The binder covers a mixed surface on a thioesterase domain-containing protein from Streptococcus: an acidic loop, the strand that follows it, a nonpolar patch on a neighboring helix, and the end of the chain.

Target sequence: MLDKLDLQPITVLDDYQATMLNEKEVLLTTKVTEKSLNPYGMAHGGFLFTLADSVAGLTTVARGSYSVTLQSNIHYMKAAKLGDTLSVIGSCTHDGSRTKVVEVKIENQDKQLLASASFTMFVTGKVE

Starting minibinder, 69 residues: SIRADKIRVARKHGISRAALAIHLLTLRGNRVIRGMTQDEIVDHYVENFGQDRDFMRDLVRLLARILAQ

A model of the two together, with the target as the first chain:
Amino acid sequence: MLDKLDLQPITVLDDYQATMLNEKEVLLTTKVTEKSLNPYGMAHGGFLFTLADSVAGLTTVARGSYSVTLQSNIHYMKAAKLGDTLSVIGSCTHDGSRTKVVEVKIENQDKQLLASASFTMFVTGKVE
Amino acid sequence: SIRADKIRVARKHGISRAALAIHLLTLRGNRVIRGMTQDEIVDHYVENFGQDRDFMRDLVRLLARILAQ
Repeated sequence: MLDKLDLQPITVLDDYQATMLNEKEVLLTTKVTEKSLNPYGMAHGGFLFTLADSVAGLTTVARGSYSVTLQSNIHYMKAAKLGDTLSVIGSCTHDGSRTKVVEVKIENQDKQLLASASFTMFVTGKVE
Repeated sequence: SIRADKIRVARKHGISRAALAIHLLTLRGNRVIRGMTQDEIVDHYVENFGQDRDFMRDLVRLLARILAQ
């Protein structure tokens, strides 16, 4: 007999700001809170990936397109800790009509690189 | 119309339509501000992110109109 599964929905980002730096780059800033921590007290890898994926999408919006992620990779170089202020920078490095490539870096308040990622984005629509 | 309002707000604050879209998507995706009033959202972004109050008022009002469609 299976008990009822209590599956929580995947949370979007909690509190953040995102700004367009130029026509190819977006900056997202956020703070690491207890909600983002894994059992070891460091920001969950999935949280960092969600930040990168969100910025990749916003970076295609800076190019005038809505998109979905086709492919990505991420490298985690350094842990993010409770109370860190994260700067997530997306840079569009290929601006195709059907696909775009966005490179993402995540840094802490000390400008230490925490993660880097590359995203292939598939264009689904145009920003009006 | 909402399209006309988007153009007007972007021109008033000297930003592109793409930059405005990013700001609107940012508010739409922020879970902390869900359930806040328009004034509370404005205060939150002014106090915690240093945003301009007049800009945030226009942005939040525009978002409210979009969500009411």

At the start, binder helix 2 lays Ala18, Ala19, Ile22 and Leu25 over the target's Ala18, Met20, Leu58, Val61 and Ala62. Binder Thr26, the following loop and helix 3 meet the target from Leu13 to Ala18, while binder Arg3 and Arg17 reach its terminal Glu128.

Every structure and binding change here comes from a model's prediction of each variant's interface, not from measurement. Each round mutates the running best, which is replaced only when a variant comes out ahead.

Problem 1. How does V32A, in the binder loop after helix 2, compare with the start?

Solution. It comes out ahead in the prediction and becomes the running best. Like valine, alanine lies against target Asp14 and Asp15 and hydrogen-bonds to Asp14, though no longer backbone to backbone. Binder Asn30 gains a hydrogen bond to the backbone of target Tyr16, so the smaller side chain may let the loop settle better.

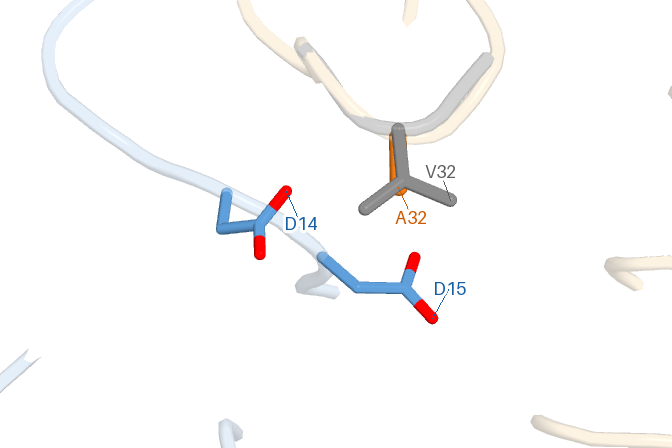
V32A beside target Asp14 and Asp15, with the old side chain gray, the new one orange and target residues blue. Here and below, any dashes link polar atoms that lie close in one sampled model; the discussion ignores those that don't recur across predictions.

Problem 2. What happens when A19E in helix 2, F49Y in helix 3 and L63Y in helix 4 arrive together?

Solution. The set is computed to be favorable, and all three are carried forward. Binder Tyr49 keeps the ring's contacts with target Asp15, Tyr16 and Gln17 and adds hydrogen bonds to Asp15 and the Tyr16 backbone. Binder Glu19 rests on target Met20 as alanine did, and position 63 has no lasting target contact. The new hydroxyl is a plausible cause, but this round cannot separate the mutations.

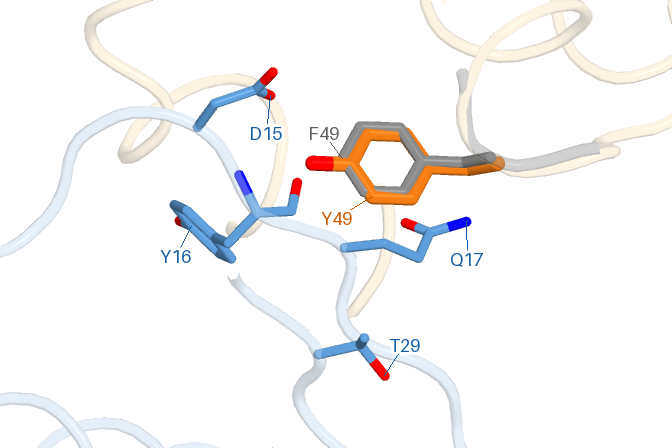
F49Y with target Asp15, Tyr16, Gln17 and Thr29.

Problem 3. T26M puts a longer, flexible side chain on helix 2. What is the effect?

Solution. It is predicted to be neutral, so Thr26 stays. Methionine preserves the contacts with target Tyr16, Gln17 and Ala18, including a backbone hydrogen bond to Tyr16. Binder Leu25 and Gln51 gain hydrogen bonds while Ile22 loses touch with target Ala18, changes that may offset each other.

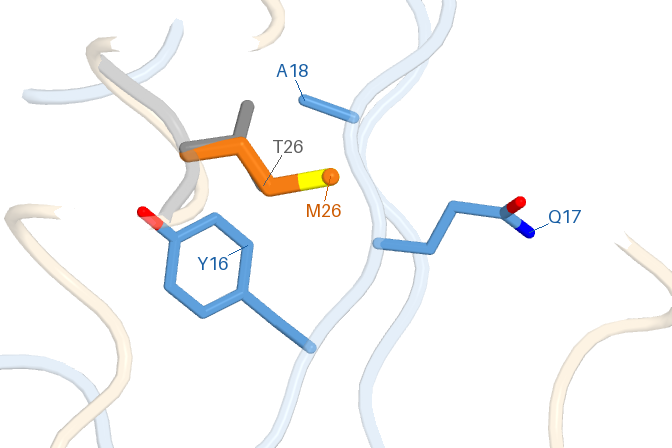
T26M with target Tyr16, Gln17 and Ala18.

Problem 4. How does the binder fare with R17P in helix 2, A32V in the loop and R61K in helix 4?

Solution. This variant comes out behind in the prediction and is dropped. Binder Arg17 lay against target Glu128, whereas proline only grazes Val127. Val32 undoes the first round's mutation and no longer packs against target Asp14, though their backbones bond. Position 61 remains off the interface, and binder Thr26 loses its hydrogen bond to target Tyr16. Proline, valine or both could be responsible.

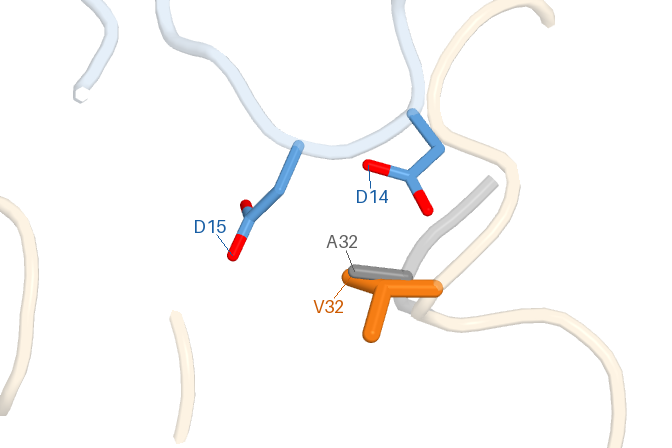
A32V with target Asp14 and Asp15.

Problem 5. What does an aromatic ring do in helix 2, as T26Y?

Solution. The mutation is predicted to be strongly deleterious, and threonine is kept. Tyrosine still meets target Tyr16, Gln17 and Ala18, but the backbone hydrogen bond to Tyr16 disappears. Since methionine was tolerated, the difficulty is probably the ring's rigid bulk so near the target strand.

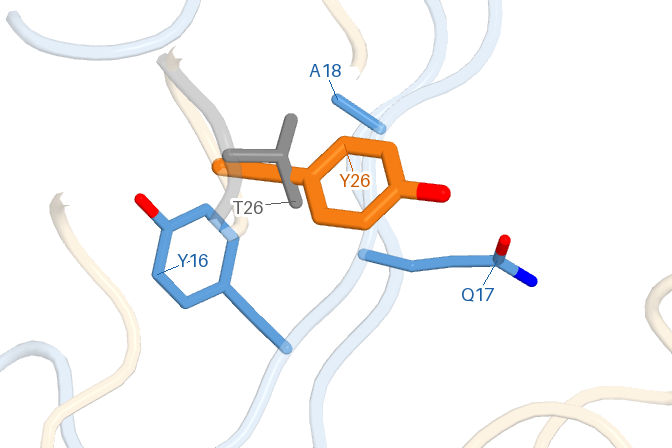
T26Y with target Tyr16, Gln17 and Ala18.

Problem 6. Y45F removes a hydroxyl from helix 3. Which way does the prediction move?

Solution. Y45F is computed to be favorable and joins the running best. Tyrosine bonded to the backbone of target Tyr16 and leaned on Gln17, while phenylalanine only brushes both. Binder Tyr49 gains a hydrogen bond to the backbone of target Asp15, although binder Asn30 loses its bond to that residue. Removing one hydroxyl may let the neighboring tyrosine sit better, but the contacts alone do not settle it.

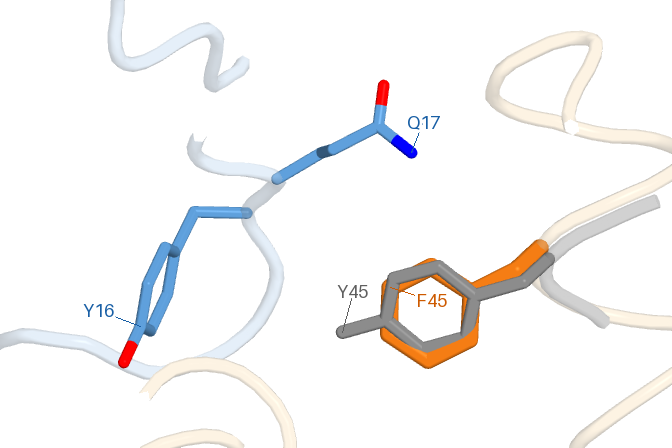
Y45F with target Tyr16 and Gln17.

Problem 7. What follows from R31K, which exchanges one positive loop residue for another?

Solution. The prediction is essentially unchanged, and Arg31 remains. Either residue lies against target Asp14 and pairs with it backbone to backbone, a bond that needs no particular side chain.

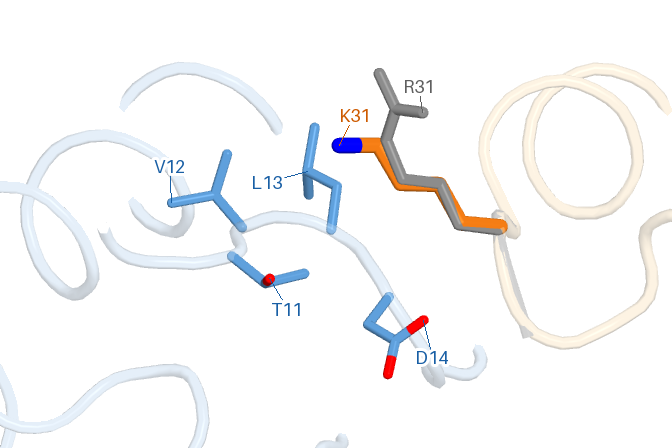
R31K with target Thr11, Val12, Leu13 and Asp14.

Problem 8. Q51L makes a residue in the loop after helix 3 nonpolar. How does it compare?

Solution. It comes out level in the prediction and is not adopted. Leucine rests on target Gln17 just as glutamine did, suggesting that this contact does not depend on the binder's amide.

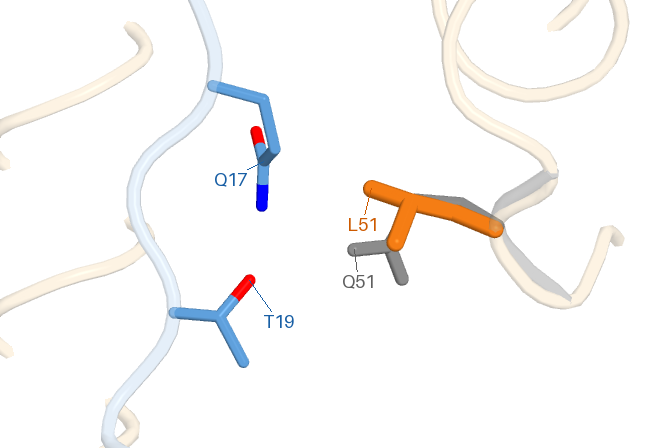
Q51L with target Gln17 and Thr19.

Problem 9. What is the joint effect of I22R in helix 2, R31Y in the loop and Y49T in helix 3?

Solution. The variant falls far behind in the prediction and is discarded. The binder takes a different pose. Its Ile22 sat among target Ala18, Met20, Val61 and Ala62; arginine keeps Met20, bonds to the Ala62 backbone and forms a salt bridge with target Glu23. Binder Tyr31 loses hold of the target, and Thr49 trades the tyrosine's hydrogen bonds for contact with target Leu21 and Leu27. A charge is a poor match for a nonpolar patch, but with three anchors altered, none can take the blame alone.

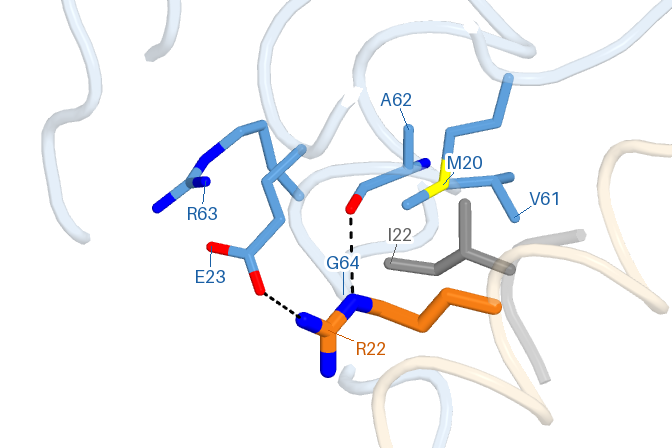
I22R, with the old binder laid onto the new pose, near target Met20, Glu23, Val61 and Ala62.

Problem 10. How does E19Y, early in helix 2, affect the design?

Solution. It is computed to be neutral, leaving Glu19 in place. Tyrosine retains the contact with target Met20 and hydrogen-bonds to target Thr19, as binder His23 now does too. These extra bonds bring no predicted gain, perhaps because they only replace bonds to water.

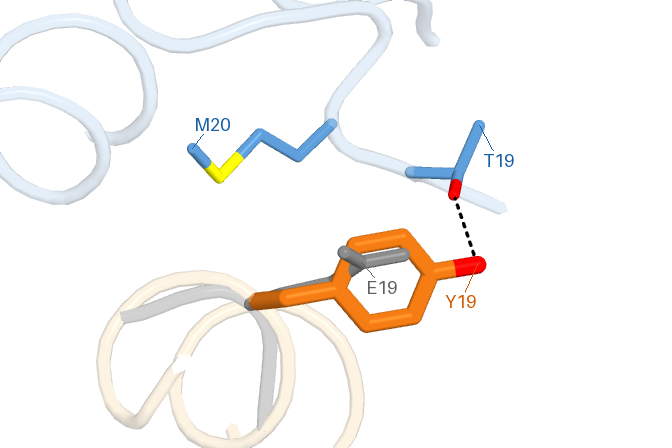
E19Y with target Thr19 and Met20.

Problem 11. What if the same position returns to alanine, with E19A?

Solution. The prediction hardly moves, and the running best stands. Alanine, glutamate and tyrosine all reach target Met20, so the position seems indifferent to these differences in size and charge. This also suggests that A19E contributed little in round 2.

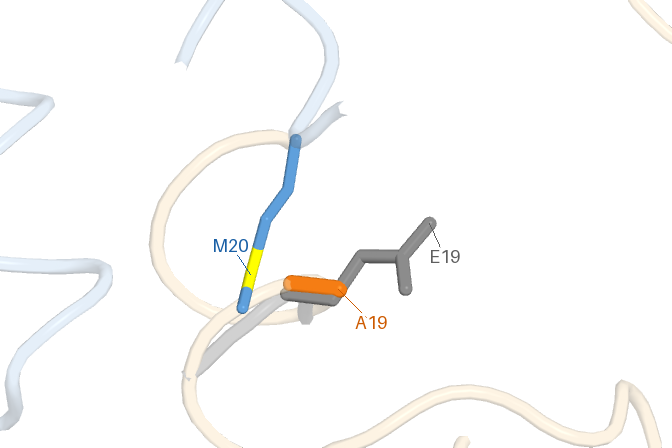
E19A with target Met20.

Problem 12. L25F enlarges a nonpolar residue of helix 2. What results?

Solution. The change is computed to be unfavorable, so Leu25 is retained. Leucine touches target Leu58 and Val61. Phenylalanine keeps Leu58 but leaves Val61 for target Leu13 and Tyr16. Meanwhile binder Ala32 loses packing against target Asp14, and Tyr49 loses its bond to the target's Asp15 backbone. The ring may disturb the neighboring polar contacts.

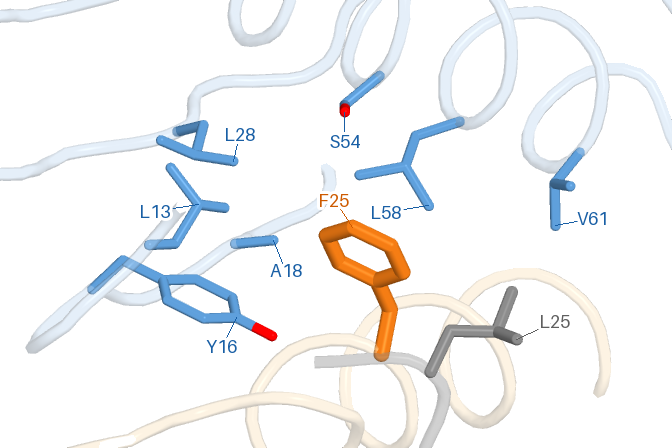
L25F among target residues including Leu13, Tyr16, Leu58 and Val61.

Problem 13. How does phenylalanine fare one helical turn earlier, as I22F?

Solution. It is predicted to be strongly deleterious and is rejected. The ring reaches target Thr19, Val26 and Leu58 but gives up Val61. Its binder neighbors also lose partners on the target: Ala18 parts from Ala62, Leu25 from Leu58, and Thr26 from Gln17. The larger side chain probably props helix 2 out of its close fit.

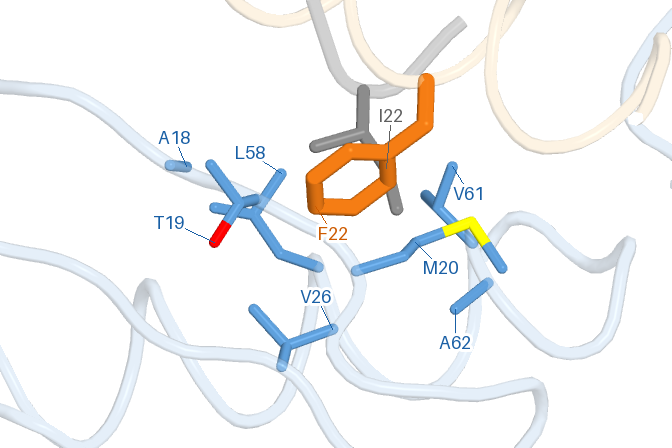
I22F with target Ala18, Thr19, Met20, Val26, Leu58, Val61 and Ala62.

Problem 14. What does A32K, adding a positive charge to the loop, do?

Solution. No real difference is predicted, and Ala32 stays. Lysine makes the same backbone bonds to target Asp14 and the same contacts with Asp14 and Asp15, without a salt bridge. Because a long side chain is tolerated, valine's disadvantage may come from branching next to the backbone more than from size.

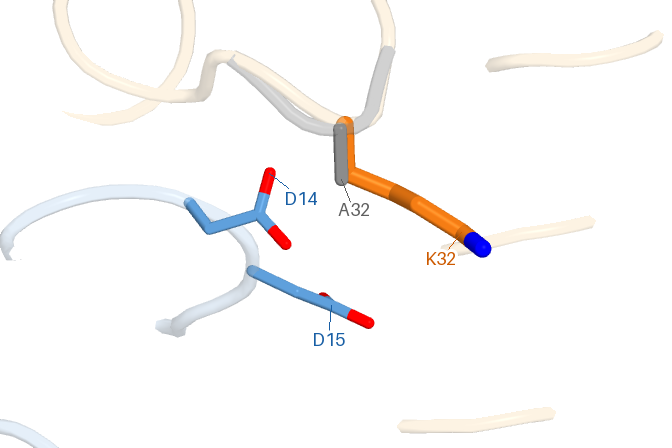
A32K with target Asp14 and Asp15.

Problem 15. Y49F takes the hydroxyl off another helix 3 tyrosine. What is the outcome?

Solution. The variant comes out behind in the prediction, so Tyr49 is kept. Phenylalanine lies against target Asp15, Tyr16 and Gln17, but the hydrogen bonds to the Asp15 side chain and to the Asp15 and Tyr16 backbone are gone. This isolates the hydroxyl and supports F49Y as a contributor in round 2.

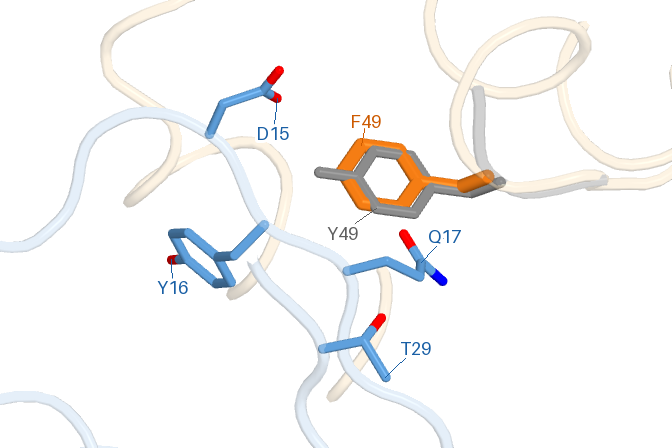
Y49F with target Asp15, Tyr16, Gln17 and Thr29.

Problem 16. How does the design respond to F45V, a smaller side chain in helix 3?

Solution. F45V is computed to be highly unfavorable, and Phe45 remains. Phenylalanine only skims target Tyr16 and Gln17, and valine skims Gln17, so direct contact explains little. Nearby, binder Asn30 shifts from target Tyr16 toward Asp15, and Ala32 loses a hydrogen bond to target Asp14. The ring may brace the binder's own loop, and valine is also a poorer helix former.

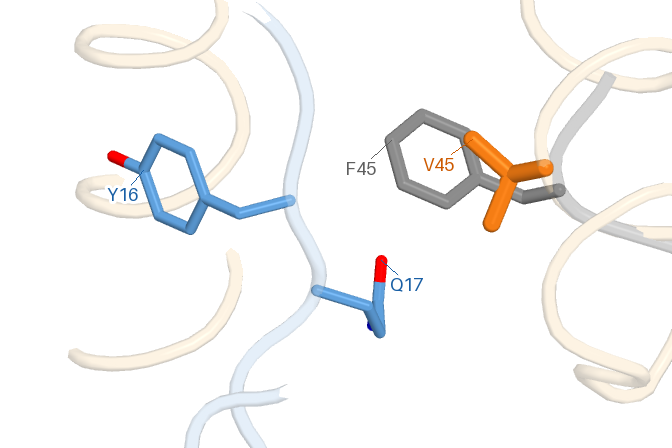
F45V with target Tyr16 and Gln17.

Problem 17. What comes of combining R17P in helix 2, T37S in the loop before helix 3, and F45Y in that helix?

Solution. Together they are predicted to be deleterious, and none is kept. Proline gives up the hydrogen bond from binder Arg17 to the backbone of target Glu128, and position 37 has no persistent target contact. Binder Tyr45 regains its bond to target Tyr16 while Tyr49 loses its bond to the target's Asp15 backbone, mirroring round 6. That fits competition between the hydroxyls, though proline may share the cost.

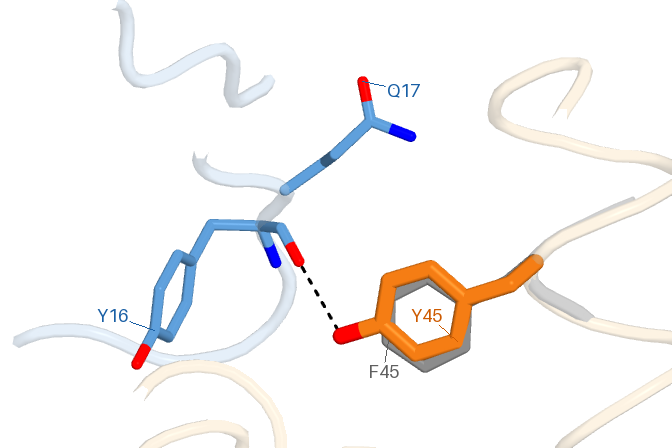
F45Y with target Tyr16 and Gln17.

Problem 18. G29V adds a side chain at the end of helix 2. How does it fare?

Solution. It lands far behind in the prediction, and Gly29 is retained. Glycine lies just within reach of target Leu13 and Tyr16. Valine presses on Tyr16, and binder Asn30 loses both its packing and its hydrogen bond there, turning to target Asp15. Valine may crowd this junction or resist a backbone shape that glycine adopts easily.

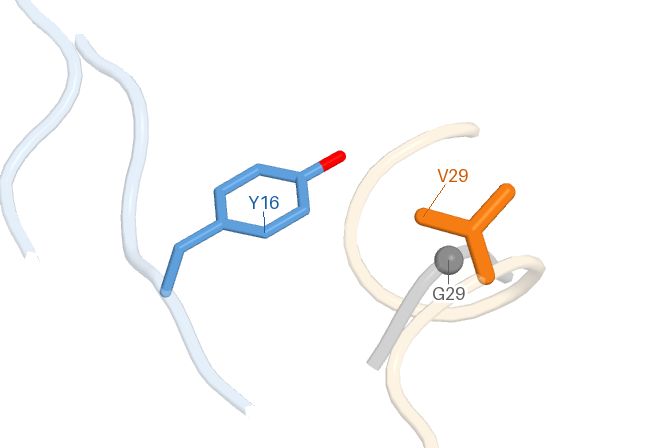
G29V with target Tyr16.

The best design overall is the one from round 6, carrying A19E, V32A, Y45F, F49Y and L63Y. It comes out far ahead of the start in the prediction, and its interface is modelled with confidence.

Final sequence: SIRADKIRVARKHGISRAELAIHLLTLRGNRAIRGMTQDEIVDHFVENYGQDRDFMRDLVRLYARILAQ

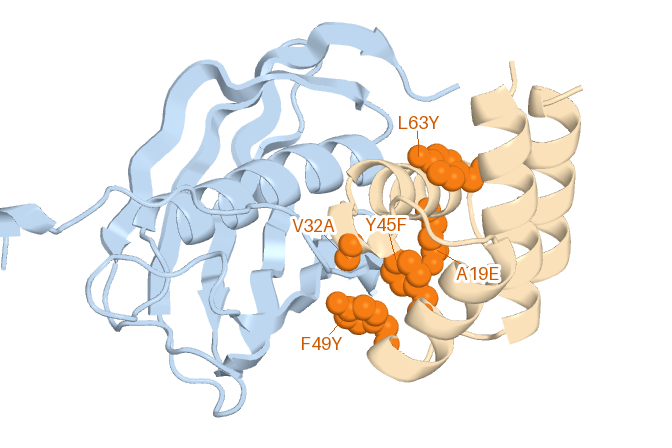
The final complex, with the target pale blue, the binder pale orange and side chains that differ from the start as orange spheres.

On the target's nonpolar patch, the predictions favor medium-sized aliphatic side chains: binder Ile22 against target Ala18, Met20, Val61 and Ala62, and binder Leu25 against target Leu58 and Val61. Along target Asp14 to Gln17, they favor well-placed hydrogen bonds, supplied by binder Asn30, the backbone of residues 31 and 32, and the Tyr49 hydroxyl. That arrangement does best with glycine at binder position 29, alanine or lysine at 32, and phenylalanine at 45. Binder Arg3 and Arg17 hold target Glu128, though neither is tested alone.

Binder positions 19, 31 and 51 tolerate the single substitutions tried, and 26 accepts threonine or methionine. The predictions disfavor aromatic rings at 22, 25 and 26, valine at 29, 32 and 45, a hydroxyl on the ring at 45, and its removal at 49. Across this surface, they favor side chains that leave their neighbors well seated over those that simply touch more of the target.